# A minibinder against the helix and strand edge of a CobW C-terminal domain

The target, a CobW C-terminal domain-containing protein from a Deltaproteobacteria bacterium: MKSVDGQVIPVEVERVWAAQHEHDDEVGSVAIEVYGDVAPEKFNVWMGNLIRERGVDIFRTKGFISFAGEPERFVFQGVHMLITGQPDRPWGDAPRRNQLVFIGRNLDEESMTQGFKSCLV

The starting design, a 71-residue minibinder: DNDKDTKYAVVLIPEVDAAVLEAYRIVNGKPKILALMFLPPELRKEAEELVKKAAKGDKKAKKKLKKMLNQ

## The site

The site combined a target helix, spanning Phe43 to Arg52, with neighboring target strands. The binder's third strand paired with one of these through backbone hydrogen bonds, from Leu36 to target Gly85 and from Phe38 to target Ile83. Binder Ile13, Glu15 and Val16 rested on the helix, Ile33 met target Phe74, and Lys32 formed a salt bridge with target Glu72.

All structures and changes in binding described here were computed, not measured. Each design added binder mutations to the working design, the best so far, and was compared with it.

## Along the helix and the paired strand

Val20→Ile with Ala35→Lys was predicted to be helpful and became the working design. On strand 2, Val20 had made no consistent contact, whereas isoleucine, one carbon larger, reached target Asn44. On strand 3, Ala35 had only grazed target Gly85 and Gln86, while lysine lay against Gln86. Both longer side chains plausibly filled gaps, although their contributions could not be separated.

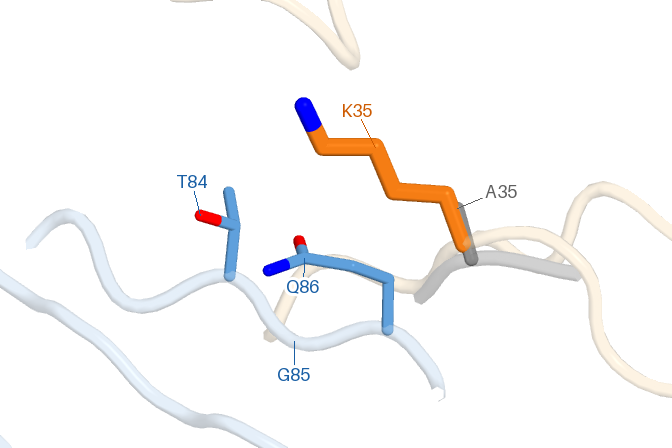
Ala35→Lys beside target Thr84, Gly85 and Gln86, with the old side chain gray, the new one orange and target residues blue. These views use one predicted model apiece and draw its polar contacts as dashes; the text goes by what most predictions agree on, which may be fewer bonds.

Ile13→Val with Leu36→Tyr was predicted to be harmless but brought no gain, so the working design stood. Valine preserved Ile13's contacts with target Asn44 and Val45. Leu36 had touched target Phe74, Phe76 and Gly85; tyrosine retained Phe74 and the backbone bond to Gly85. This aromatic patch apparently had room for another ring.

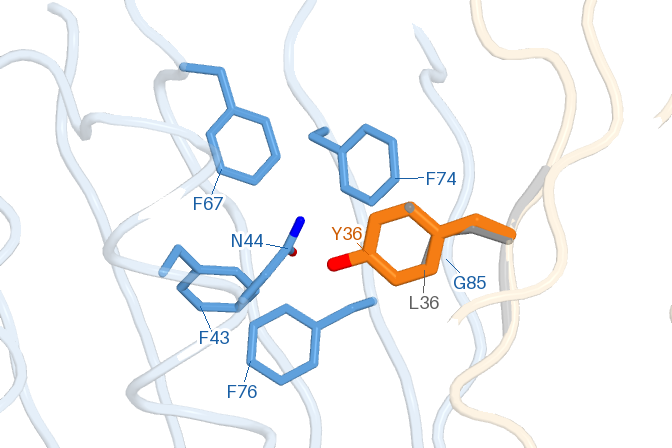
Leu36→Tyr near target Phe74, Phe76 and Gly85.

Glu15→Leu with Asp17→Glu ranked far worse and was dropped. Glu15 had rested on target Val45, and Asp17 had brushed target Arg52. The new complex could not be modelled reliably, so no replacement contacts could be read. Leucine beside valine looks chemically reasonable, and glutamate keeps aspartate's charge, so a disturbance of the binder's loop is one possible explanation.

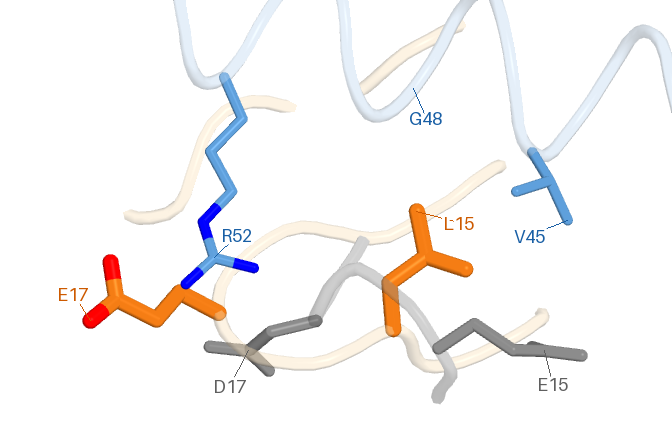
Glu15→Leu and Asp17→Glu, overlaid on the earlier pose, with target Val45, Gly48 and Arg52.

Under Val11→Asp and Lys35→Ile, the modelled interaction got weaker, and neither was kept. Isoleucine still met target Gln86, as lysine had, and position 11 made no lasting contact in either form. Elsewhere, binder Leu36 lost target Phe74 and binder Met37 lost target Leu82. Aspartate suits strands poorly and might have unsettled the sheet from strand 1, though the branched isoleucine could also have shifted it.

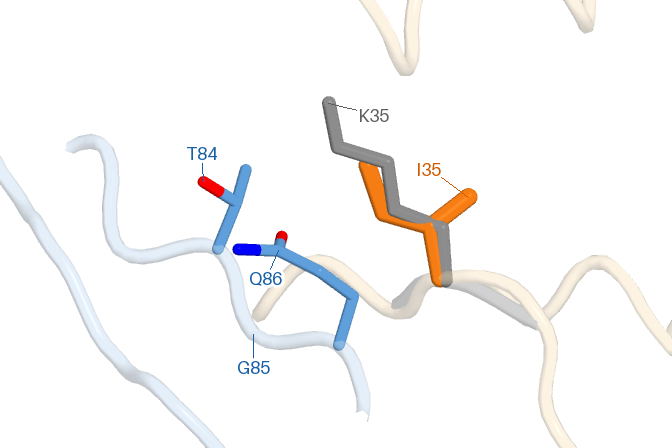
Lys35→Ile beside target Thr84, Gly85 and Gln86.

Leu34→Ser with Leu69→Gln underperformed badly in silico and was discarded. Leu34 had only skimmed target Gln86 and Pro87, and Leu69, on the binder's second helix, had skimmed target Thr84. Such light contacts hardly explained why the binder no longer had a dependable placement. The leucines may instead have supported its own hydrophobic packing, which polar replacements would weaken.

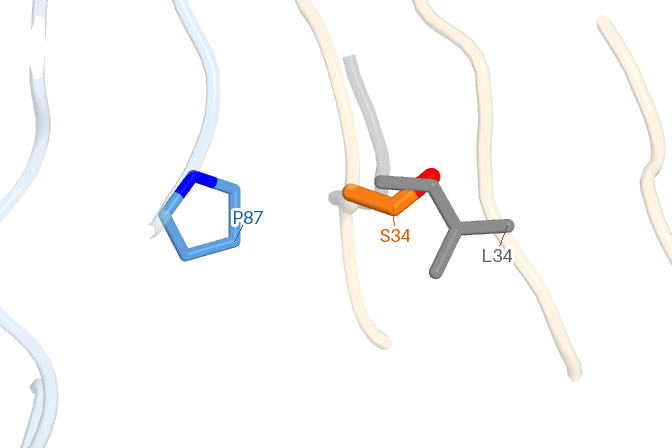
Leu34→Ser, superimposed on the earlier pose, near target Pro87.

## The aromatic patch and the helix–strand junction

Ile33→Leu with Leu36→Asp was predicted to be very harmful, leaving the working design in place. Both original residues had leaned on target Phe74, and Leu36 also on Phe76. The variant's pose was too uncertain to interpret. Leucine preserved the hydrophobic character of position 33, so the likelier problem was aspartate, whose charge would be costly to bury against phenylalanines.

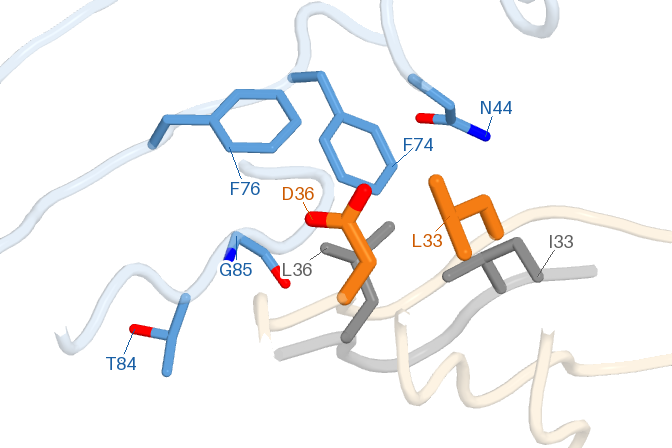
Ile33→Leu and Leu36→Asp, placed on the earlier pose, with target Phe74, Phe76 and Gly85.

Val16→Ala with Leu36→Ser also ranked far worse and was set aside. Val16 had covered target Gly48 and Asn49, with its backbone hydrogen-bonded to target Arg52. No trustworthy complex emerged. Both mutations removed nonpolar surface, at the helix and the aromatic patch respectively. Together with the tyrosine and aspartate results, this suggested that position 36 preferred a large, mostly nonpolar side chain, although the loss of Val16 may have mattered too.

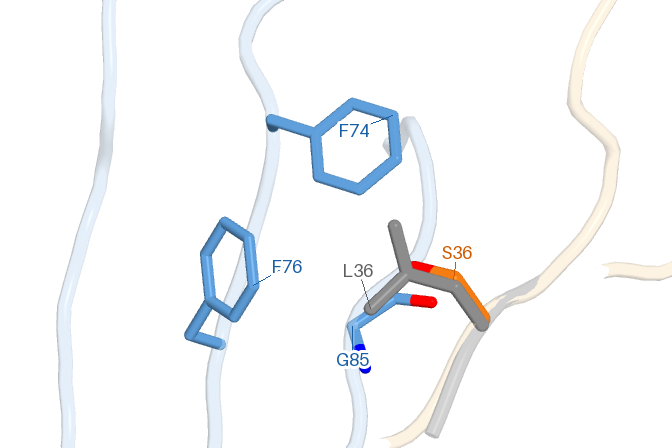
Leu36→Ser, mapped onto the earlier pose, with target Phe74, Phe76 and Gly85.

With Phe38→Asn and Gln71→Ile, the modelled interaction became much weaker, and the pair was rejected. Phe38 had nestled among target Asn44, Met47, Gly48, Ile51 and Ile83, bridging helix and strand, while the terminal Gln71 had merely brushed target Leu82. The variant found no convincing position. A small polar amide would fill that largely hydrophobic pocket poorly, making Asn38 the stronger suspect.

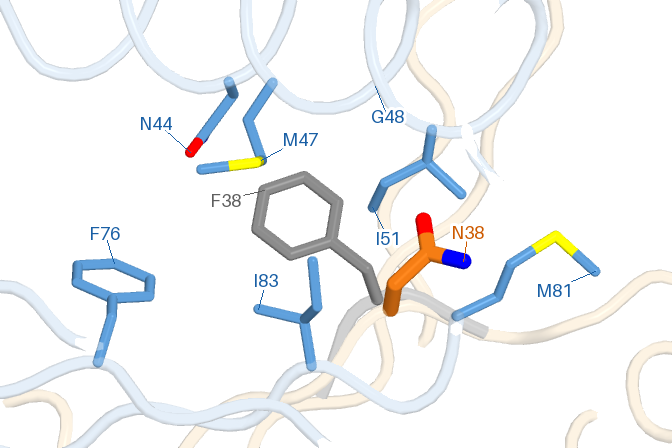
Phe38→Asn, overlaid on the earlier pose, among target Asn44, Met47, Gly48, Ile51 and Ile83.

## The scaffold and the interface core

Ala9→Ser with Asn28→Asp outperformed the working design in silico and replaced it. Neither position, one in strand 1 and the other in a loop, consistently touched the target before or after. Contacts therefore did not explain the gain, which may have come from the binder's own conformation or charge.

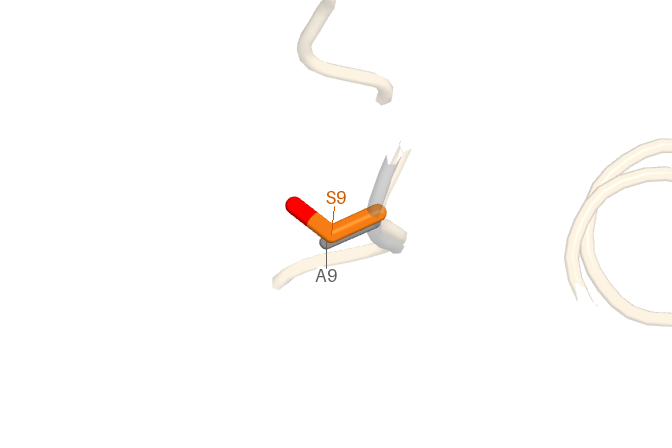
Ala9→Ser, with no target residue close enough to be drawn.

Ile33→Thr with Lys63→Arg ranked far worse and was not retained. Ile33 had contacted target Phe74, while Lys63 sat on helix 2 without a regular target partner. Threonine keeps isoleucine's branching but is smaller and more polar, and arginine keeps lysine's charge. With no reliable model of the complex, neither could be singled out.

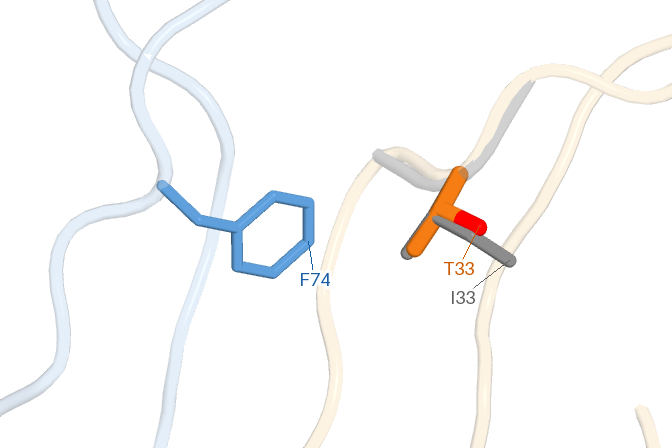
Ile33→Thr, superimposed on the earlier pose, beside target Phe74.

Ile33→Thr returned alongside Glu48→Ile, a pair that was predicted to be strongly harmful and was likewise dropped. Binder Glu48, on helix 1, had made no stable target contact, and isoleucine removed its charge. The pose was again uncertain, so the fate of the contact with target Phe74 was unknown. A shared mutation invited suspicion, but neither design had tested it alone.

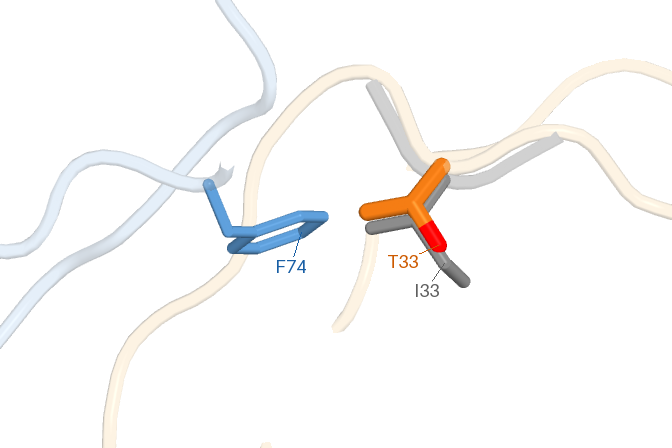
Ile33→Thr and target Phe74, shown in the earlier design's pose.

Ile13→Val with Phe38→Gln underperformed by a wide margin in silico, and the working design stayed. No credible pose showed what became of Ile13's contacts with target Asn44 and Val45, or of Phe38's pocket. Valine had been tolerated earlier, which pointed toward glutamine. Although longer than asparagine, it still offered a polar amide where target Met47, Ile51 and Ile83 probably favored a broad nonpolar surface.

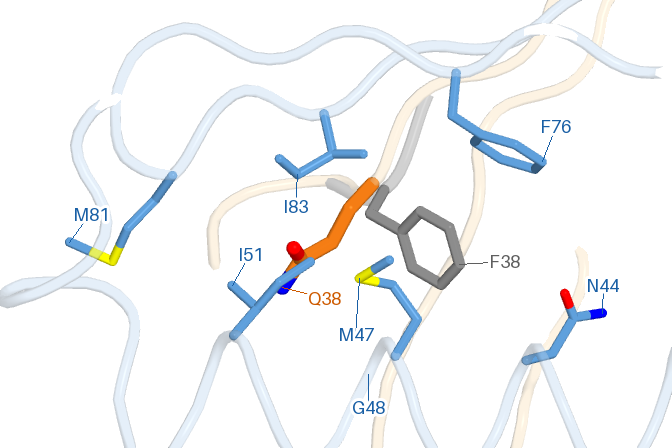
Phe38→Gln, placed on the earlier pose, among target Asn44, Met47, Gly48, Ile51 and Ile83.

Ile20→Val with Leu69→Thr made the modelled interaction much weaker and was discarded. Reverting to valine gave up the contact with target Asn44, and threonine lost Leu69's light touch on target Thr84. This supported the value of isoleucine's reach. However, both designs with a polar residue at position 69 had fared badly, so the lost leucine could also have been responsible.

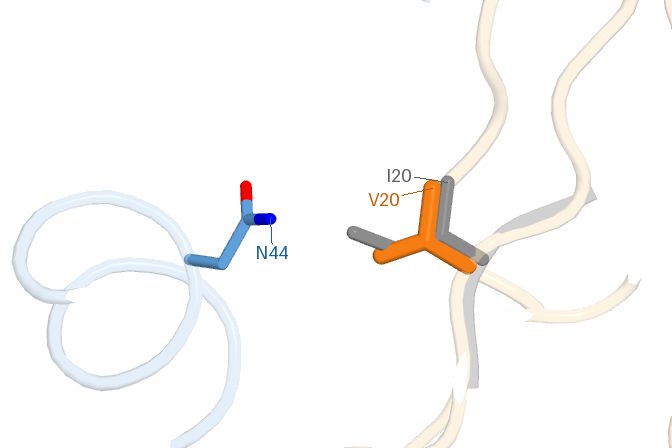
Ile20→Val beside target Asn44.

Glu22→Val with Ile33→Thr ranked better and became the working design. Threonine maintained isoleucine's contact with target Phe74, although binder Leu36 lost its own contact with that ring. Position 22 had no persistent target contact either way, so the interface did not account for the gain. Valine favors strands and may have steadied strand 2. Threonine was evidently acceptable at position 33, and its earlier results had depended on the accompanying mutations.

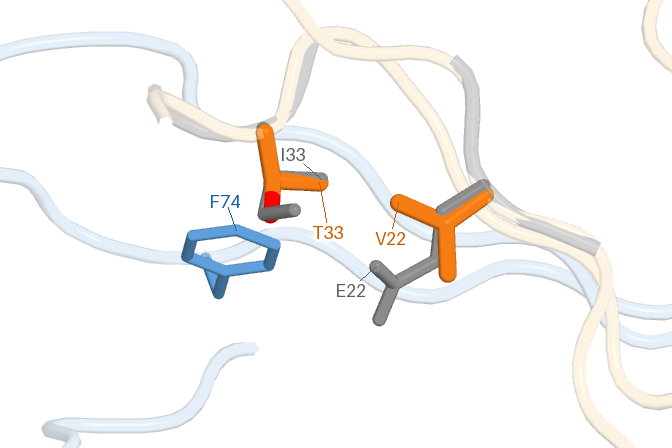
Ile33→Thr and Glu22→Val, with target Phe74.

## The binder's outer surface

Lys30→Glu with Glu42→Ser was predicted to be severely harmful and was not carried forward. Neither Lys30 on strand 3 nor Glu42 on helix 1 had held a target contact, yet the variant could not be placed with confidence. Contacts offered no explanation. One possibility was that reversing the charge at position 30, near binder Lys32, disfavored the approach to target Glu72.

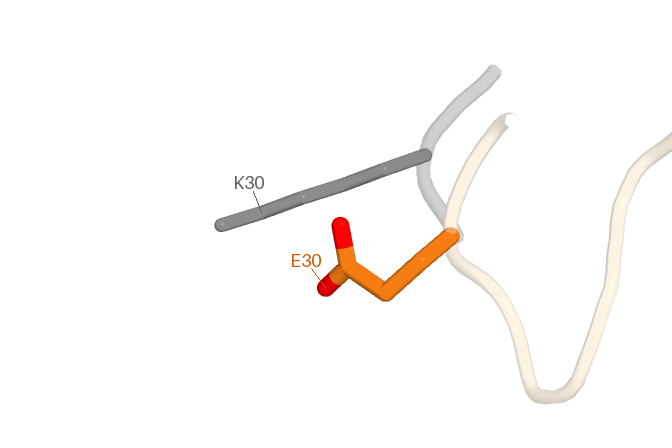
Lys30→Glu, overlaid on the earlier pose, with no target residue near enough to be drawn.

Lys4→Ala with Arg44→Ile ranked about level with the working design, which was retained. These binder positions, in the N-terminal loop and helix 1, made no sustained target contact before or after. Their positive charges appeared dispensable.

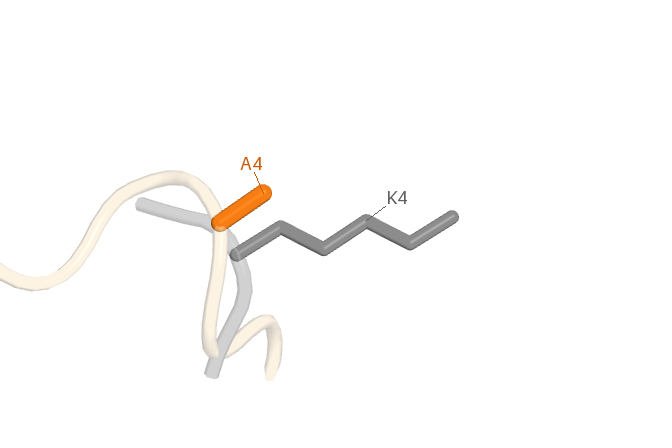
Lys4→Ala, with no target residue in drawing range.

Thr6→Val with Lys45→Pro left the modelled interaction essentially unchanged and was not adopted. Neither the old nor the new residues engaged the target steadily. Proline often disrupts helices, but it may have been tolerated here because binder position 45 lay fairly early in helix 1.

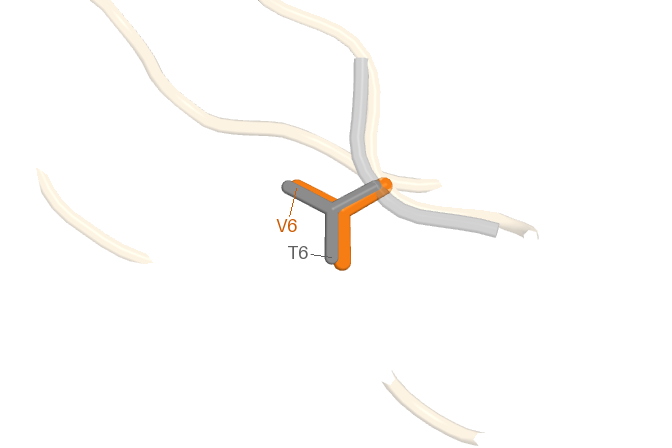
Thr6→Val, with no target residue close enough to show.

Lys4→Ala with Pro41→Gln was predicted to be harmless, with no advantage to justify keeping it. Both positions lacked lasting target contacts in either form. The result agreed with the earlier tolerance of Ala4 and suggested that helix 1 did not need to begin with proline.

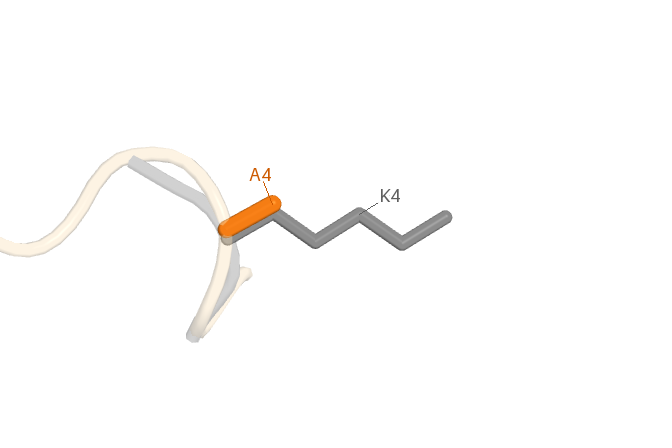
Lys4→Ala in this design, again with no target residue near enough to appear.

## The complete interface

The best design carried Ala9→Ser, Val20→Ile, Glu22→Val, Asn28→Asp, Ile33→Thr and Ala35→Lys. It ranked far better in silico than the start, and its interface was modelled with confidence.

Its sequence: DNDKDTKYSVVLIPEVDAAILVAYRIVDGKPKTLKLMFLPPELRKEAEELVKKAAKGDKKAKKKLKKMLNQ

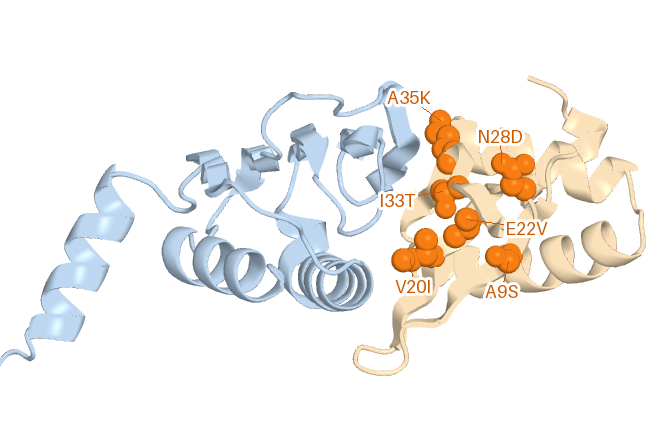
The whole final complex, with the target pale blue, the binder pale orange and side chains that differ from the start as orange spheres.

The predictions favored a binder strand paired with target Ile83 and Gly85, with phenylalanine at position 38 filling the pocket by target Phe43, Met47 and Ile51. Position 36 appeared to need bulk with little polarity, as in leucine or tyrosine, even though Leu36 finally contacted only Gly85. Isoleucine or threonine could meet target Phe74 from position 33. Binder Lys35 lay along target Thr84 and Gln86, Met37 and Pro40 covered target Thr84 and Leu82, and Lys32 supplied a positive partner for target Glu72.

Against the target helix, the models favored isoleucine or valine at position 13, retention of Glu15 and Val16, and the reach of Ile20 toward target Asn44. They argued against small polar or charged residues at 36, amides at 38, and polar replacements for Leu34 or Leu69. Because mutations always came in pairs, these preferences remained inferences, and residues away from the interface could not be assumed free to change.